# Interface substitutions in a minibinder against a lipocalin-like protein

The target was a lipocalin-like domain-containing protein from Bacteroidota. Its binding site spanned several strands and adjoining loops, mixing charged and hydrophobic side chains.

Target sequence: MKKLIIMIIISMMIVSCNKKNVIPQSQDPSETNQNFDWLLGDWKRINNQENQQTFETWIKNSNTEYSGIGFTLQNLDTISQEKMMLIKSDSEWRLEVVSPEDSASTIFKMTKMNTNRFICENPAIEFPKKIEYWKEEEKMKAKVSNETMEIPFEFERINRK

Starting 63-residue minibinder: MTEDEREAARLWRELIELSRSEKRVPPRLLMLQEAFHEAYGNGRLPPEWLRRMARRYLRRARQ

This is the structural model for those sequences.
Amino acid sequence: MKKLIIMIIISMMIVSCNKKNVIPQSQDPSETNQNFDWLLGDWKRINNQENQQTFETWIKNSNTEYSGIGFTLQNLDTISQEKMMLIKSDSEWRLEVVSPEDSASTIFKMTKMNTNRFICENPAIEFPKKIEYWKEEEKMKAKVSNETMEIPFEFERINRK
Amino acid sequence: MTEDEREAARLWRELIELSRSEKRVPPRLLMLQEAFHEAYGNGRLPPEWLRRMARRYLRRARQ
């Protein structure tokens, strides 16, 4: 089994990932709030640096919480992981990013959102100060940036119809 | 070649060497490498804030 099969980390492939067929909770049409259900699923970055493969997986825990896992493989099965949470509390959304090398999360406040896009910001850190996700047809795109640099991410959905 | 250009090149080499010596590449190291790559790919010197972040990261990694 290759490292990609390490979907054990993503164990979401197992029925617990499909326990509710992943996204039954997002179908509450009585809510007038925007949601981010377009994030859901398994994604492969297509604009990687040579010899890197980056993946993101997103699930919905509730109408106020999404969980994401980002990971990157390089050549000899080098693995790097980040956990992400998109959480609504007190009528405001935030993105929390946790890496294994840090014990505390980094928090980015959502400052803009619409049906297909959100922007989260943290002006207290040097980079990134801004994290943006948006849907573009069948792709998920993201960008991390500050005043002088942007790093773009383009993702295509994997293994889903 | 300016002093800043020499520093940026040294920092990039050190970041690359560090990632080759690790079995796992921490997300912050990946971010730094991608940011340096992005700057050079656009024909620009990695900016001073990026070089500062790289210096700080490399110092911590020596602990």

The binder's second helix lay across the site, the preceding loop met target Ser80, and the third helix reached target Glu126, Phe127 and Met149. All structures and binding effects were computed, not measured. Each variant carried substitutions in the incumbent, the best binder at that point, and was compared with it.

## The second helix and its approach loop

The first variant had serine in place of Arg28, which bonded to target Glu101 and Asp102, and arginine in place of Met31, which lay against target Phe127. It was predicted to underperform the incumbent. Ser28 found no lasting partner, while Arg31 paired with target Glu82, apparently too little compensation for a lost salt bridge and hydrophobic contact.

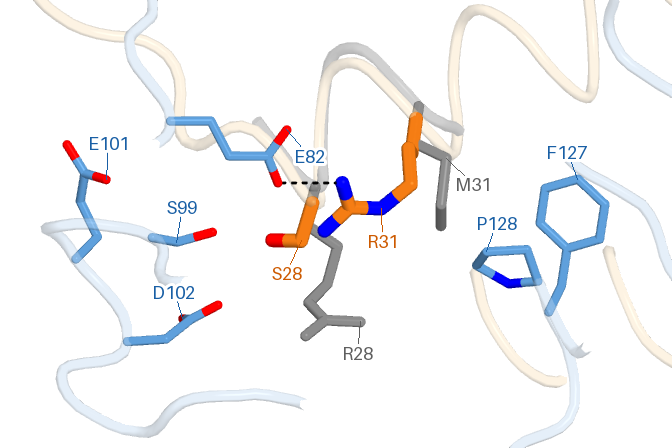
Ser28 and Arg31 near target Glu82, Asp102 and Phe127, with old side chains gray, new ones orange and target residues blue. Here and below, any dashes link polar atoms that lie close in one sampled model; a bond that most other predictions lack is treated as absent in the text.

Methionine replaced Val25, whose backbone bonded to target Ser80, and tyrosine replaced His37, which rested on target Gln49. The predicted effect was weaker binding. Met25 added packing and a backbone hydrogen bond with target Ile79, but Tyr37 only grazed Gln49, which may have outweighed those additions.

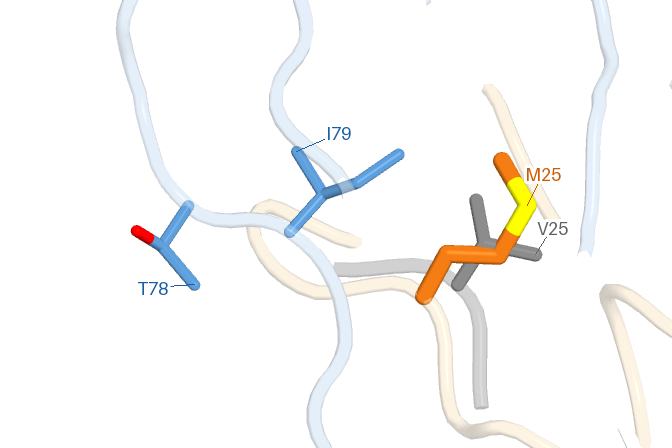
Methionine in place of Val25, beside target Thr78 and Ile79.

Serine replaced Glu34, which formed a salt bridge with target Arg45 and touched Ile151, while aspartate and methionine replaced the scarcely engaged Glu38 and Tyr57. The modelled interaction was greatly weakened. None of the new residues made appreciable contact, and the missing salt bridge was a plausible cause.

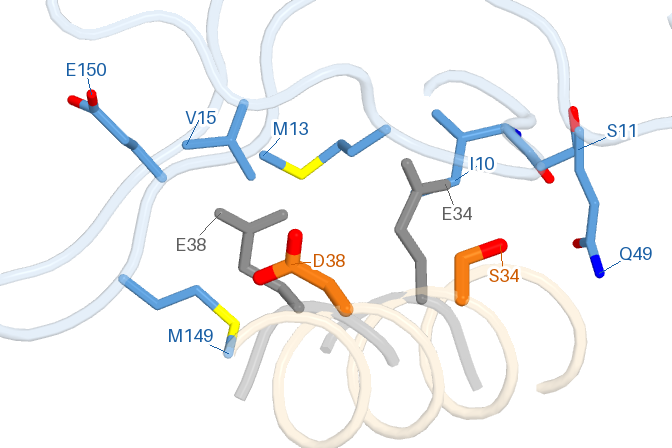
Ser34 and Asp38, with target Gln49, Met149 and Glu150.

Asparagine in place of Met31, the partner of target Phe127, was combined with aspartate in place of the peripheral Glu38. This binder was expected to engage far less tightly than the incumbent. It could not be placed reliably, so loss of hydrophobic packing remained a tentative explanation.

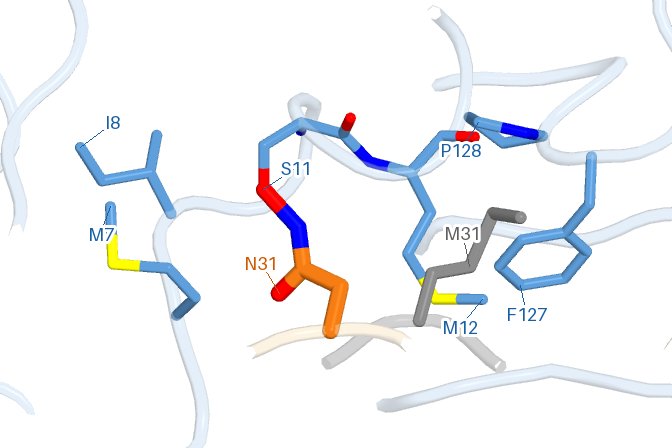
Asparagine in place of Met31, with target Met7, Phe127 and Pro128.

Lysine replaced Arg24, which brushed target Thr78 and Ile79, and leucine replaced Ala35, which touched target Met149. The computed verdict was a gain, and both were carried forward. Lys24 bonded to the Thr78 backbone and packed against Ile79, while Leu35 reached target Phe127, Met149 and Ile151. Leucine probably filled this hydrophobic patch better, although either substitution could have contributed.

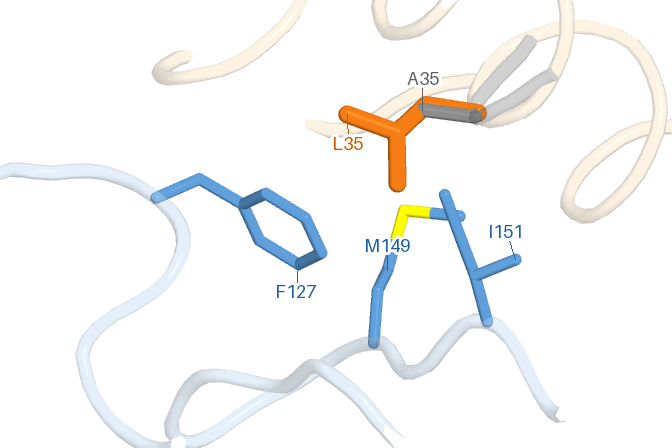
Leucine in place of Ala35, among target Phe127, Met149 and Ile151.

Threonine replaced Pro27, which sat against target Glu82 and Pro100, and asparagine replaced Glu34, the partner of target Arg45. The complex was predicted to form less readily. Thr27 hydrogen-bonded to target Gln81 and Glu101, and Asn34 to target Gln49. These bonds apparently could not offset losing the salt bridge and the strand contacts of binder Lys24 and Val25.

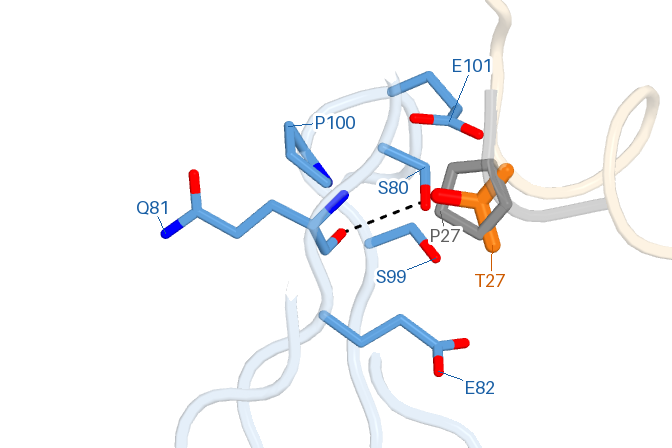
Threonine in place of Pro27, near target Gln81, Glu82 and Glu101.

## Around the far end of the second helix

Lysine replaced Leu35 in the hydrophobic patch, and proline replaced Arg44, which bonded to the backbone of target Thr148. The variant was predicted to fall far short of the incumbent. No dependable arrangement emerged, but burying a charge and removing a hydrogen-bond donor could both have been costly.

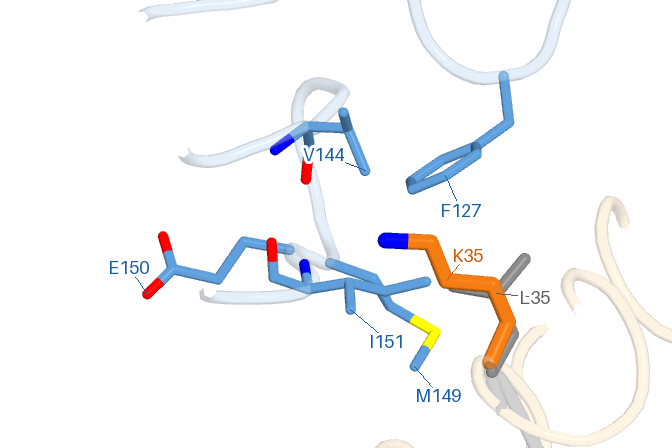
Lysine in place of Leu35, overlaid on the earlier pose near target Phe127, Met149 and Ile151.

Proline replaced Glu38, now resting on target Met149, and phenylalanine replaced Ala39, which only skimmed that residue. Binding was predicted to weaken. Phe39 packed against Met149, whereas Pro38 lost contact and, lacking an amide hydrogen, may have disturbed the helix.

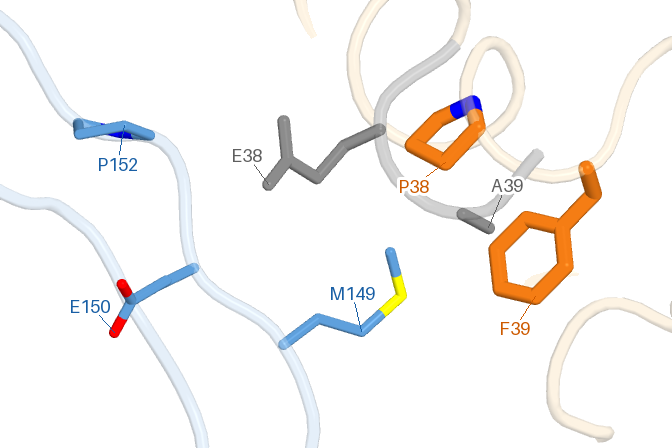
Pro38 and Phe39 near target Met149, Glu150 and Pro152.

Arginines replaced both His37 and Glu38, which touched target Gln49 and Met149 respectively. The modelled interaction was strengthened, and this variant became the incumbent. Arg37 kept the Gln49 contact, while Arg38 bonded to the backbone of target Glu150 and lay against Pro152. Long, positive side chains plausibly suited this acidic edge.

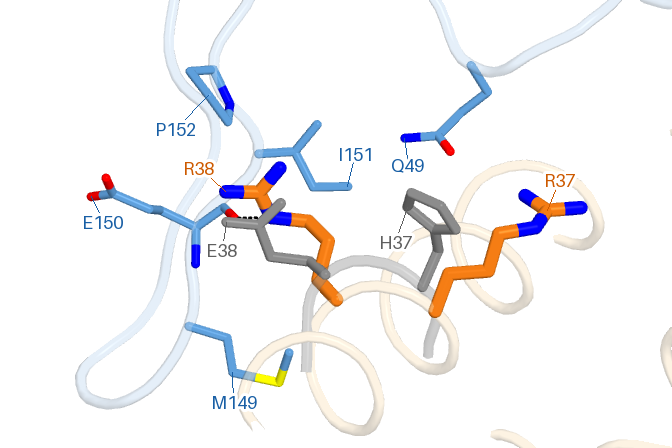
Arg37 and Arg38 near target Gln49, Glu150 and Pro152.

Aspartate replaced Pro27, beside target Glu82 and Pro100, and leucine replaced Arg38, the partner of target Glu150 and Pro152. This binder was predicted to engage less tightly. Asp27 bonded to target Ser80 but brought its negative charge close to Glu82, and Leu38 traded a hydrogen bond for packing on target Ile151. Either change might have explained the decline.

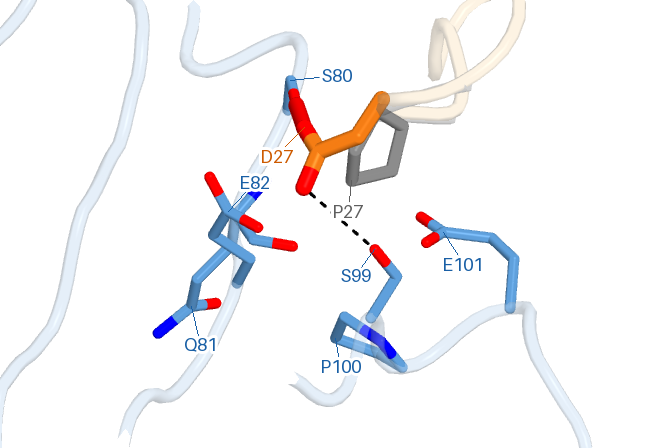
Aspartate in place of Pro27, near target Ser80 and Glu82.

## The central helical face

Serine replaced Met31 and valine replaced Leu35, both neighbours of target Phe127. The computed result was a large loss. Val35 retained leucine's partners, but Ser31 made no stable contact and binder Pro47 left target Met149. The smaller side chains probably covered the patch less completely.

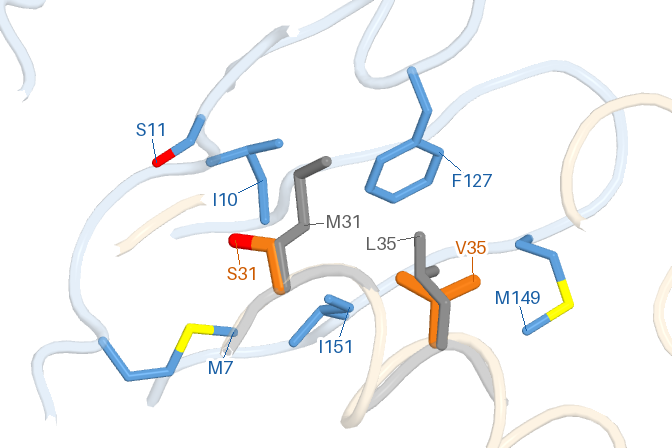
Ser31 and Val35 with target Phe127, Met149 and Ile151, the old binder overlaid on the new pose.

Glutamine replaced Met31, which lay on target Phe127, and aspartate replaced Ala39, at the fringe of target Met149. The complex was expected to form far less readily. Its geometry was uncertain, although polar groups may have been poorly suited to these nonpolar neighbours.

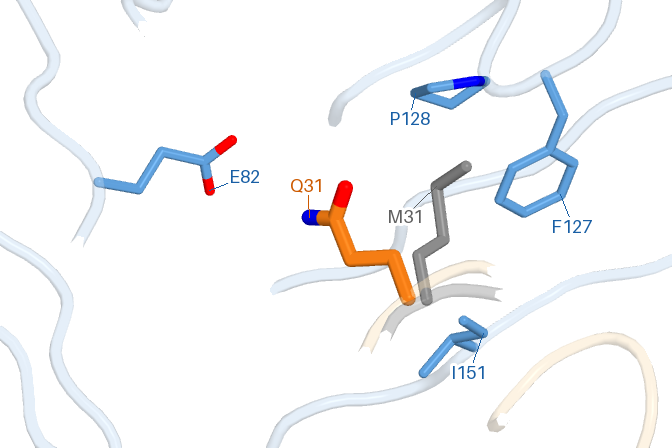
Glutamine in place of Met31, overlaid on the earlier pose near target Glu82 and Phe127.

Phenylalanine replaced Arg28, the partner of target Glu101 and Asp102. Alanines also replaced Leu30, which touched target Thr72 and Ser80, and Met53, which touched target Glu126 and Phe127. The variant was predicted to underperform by a wide margin. The binder shifted, Phe28 met target Leu4, and the alanines made little or no contact, suggesting that too many supports had been removed together.

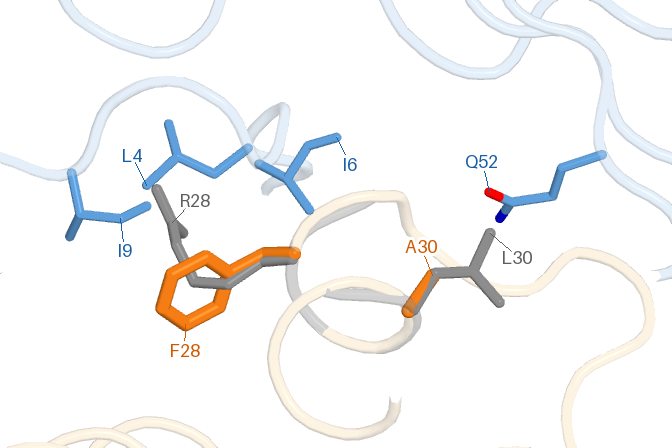
Phe28 and Ala30 with target Leu4 and Gln52, the old binder overlaid on the new pose.

## The third helix and neighbouring charged contacts

Histidines replaced Trp12 and Tyr57, and lysine replaced Gln33. Of the old residues, only Tyr57 had a steady partner, hydrogen-bonding to target Glu101. The predicted interaction was strengthened, and all three substitutions were retained. Neither histidine engaged the target and Lys33 merely grazed target Glu50, so the contacts did not explain the gain.

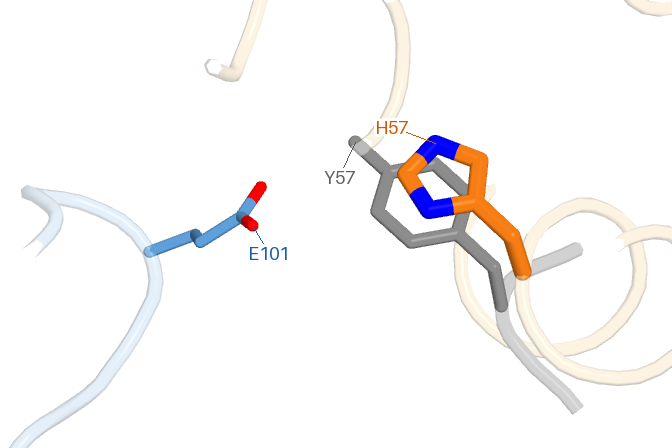
Histidine in place of Tyr57, with target Glu101.

Proline replaced Arg28, now paired with both target Glu101 and Asp102; glutamine replaced Glu34, paired with target Arg45; and methionine replaced Leu50, which brushed target Met149. This binder was expected to engage far less tightly. No reliable placement was found, but removing two complementary charges offered a possible reason.

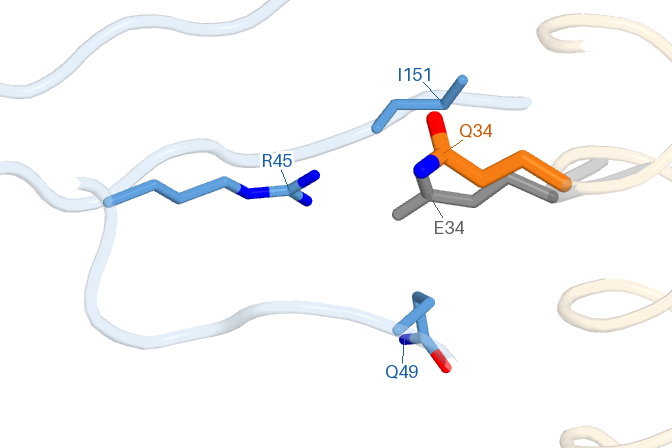
Glutamine in place of Glu34, overlaid on the earlier pose near target Arg45, Gln49 and Ile151.

Methionine replaced Pro47, which touched target Met149, and glutamine replaced Trp49, which contacted target Phe127, Asn146, Thr148 and Met149. The computed verdict was roughly neutral, and the incumbent stayed. Met47 rested on Thr148, while binder Gln49 hydrogen-bonded to target Glu126 and Thr148. Together with new packing by binder Met31 and Leu50, this may have compensated for the lost aromatic ring.

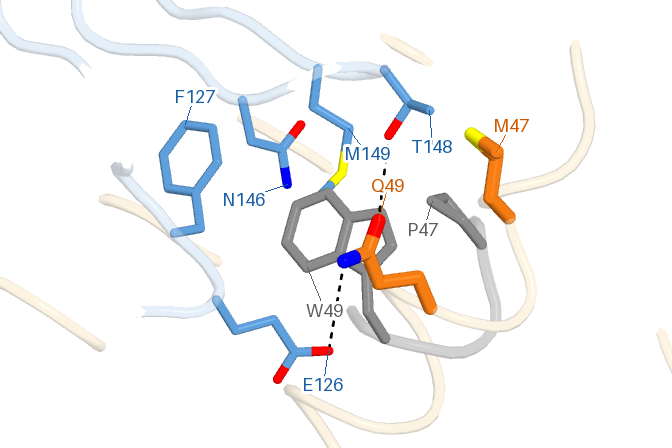
Binder Met47 and Gln49 near target Glu126, Thr148 and Met149.

Alanine replaced Pro26, which lay against target Glu101, and tyrosine replaced Glu34, the partner of target Arg45. The complex was predicted to form less readily. Both positions kept their packing, but the salt bridge disappeared and binder Arg38 lost its hydrogen bond. Packing alone therefore seemed insufficient at position 34.

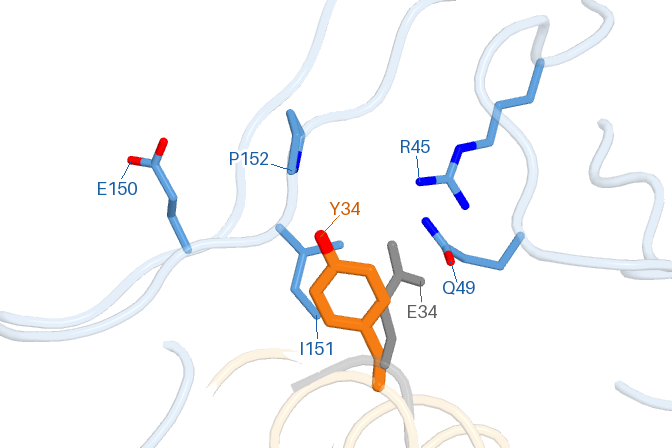
Tyrosine in place of Glu34, near target Arg45, Gln49 and Ile151.

Asparagine replaced Lys33, which grazed target Glu50, and valine replaced Met53, which rested on target Glu126. The variant was predicted to roughly match the incumbent and was not adopted. Asn33 had no stable partner, and Val53 preserved the Glu126 contact. Binder Arg28 lost its bonds to target Glu101 and Asp102, suggesting that these were not always essential.

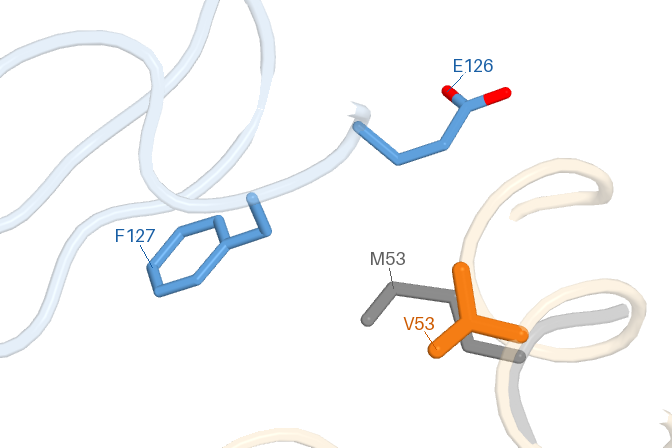
Valine in place of Met53, near target Glu126 and Phe127.

## The interface as a whole

The best design carried His12, Lys24, Lys33, Leu35, Arg37, Arg38 and His57. It was predicted to bind far better than the starting design, with a confidently modelled interface.

Final sequence: MTEDEREAARLHRELIELSRSEKKVPPRLLMLKELFRRAYGNGRLPPEWLRRMARRHLRRARQ

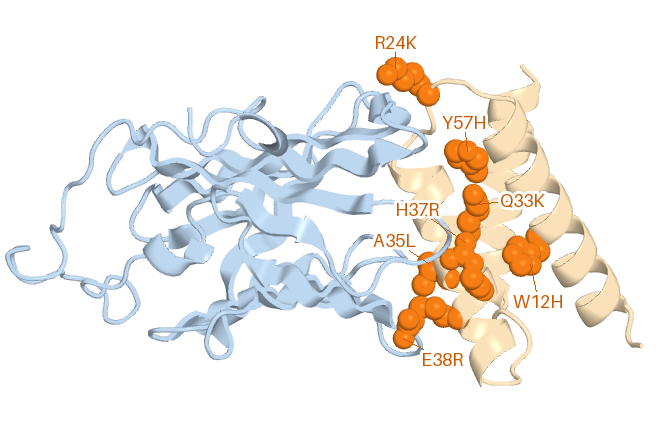
The final complex, with the target pale blue, the binder pale orange and substituted side chains as orange spheres.

Because substitutions were never tested singly, individual preferences remained inferences. The predictions favored sizeable hydrophobic residues at binder positions 31 and 35, facing the patch of target Phe127, Met149 and Ile151, and glutamate at 34 opposite target Arg45. Around this core they favored a loop at 24 and 25 bonded along the target strand, proline at 27, leucine at 30, and arginines at 28, 37 and 38 near acidic target residues. Positions 47, 49 and 53 tolerated replacements that maintained contact. The predictions argued against polar or charged residues in the hydrophobic patch, loss of the charge at 34, an acid beside target Glu82, and new prolines within the second helix.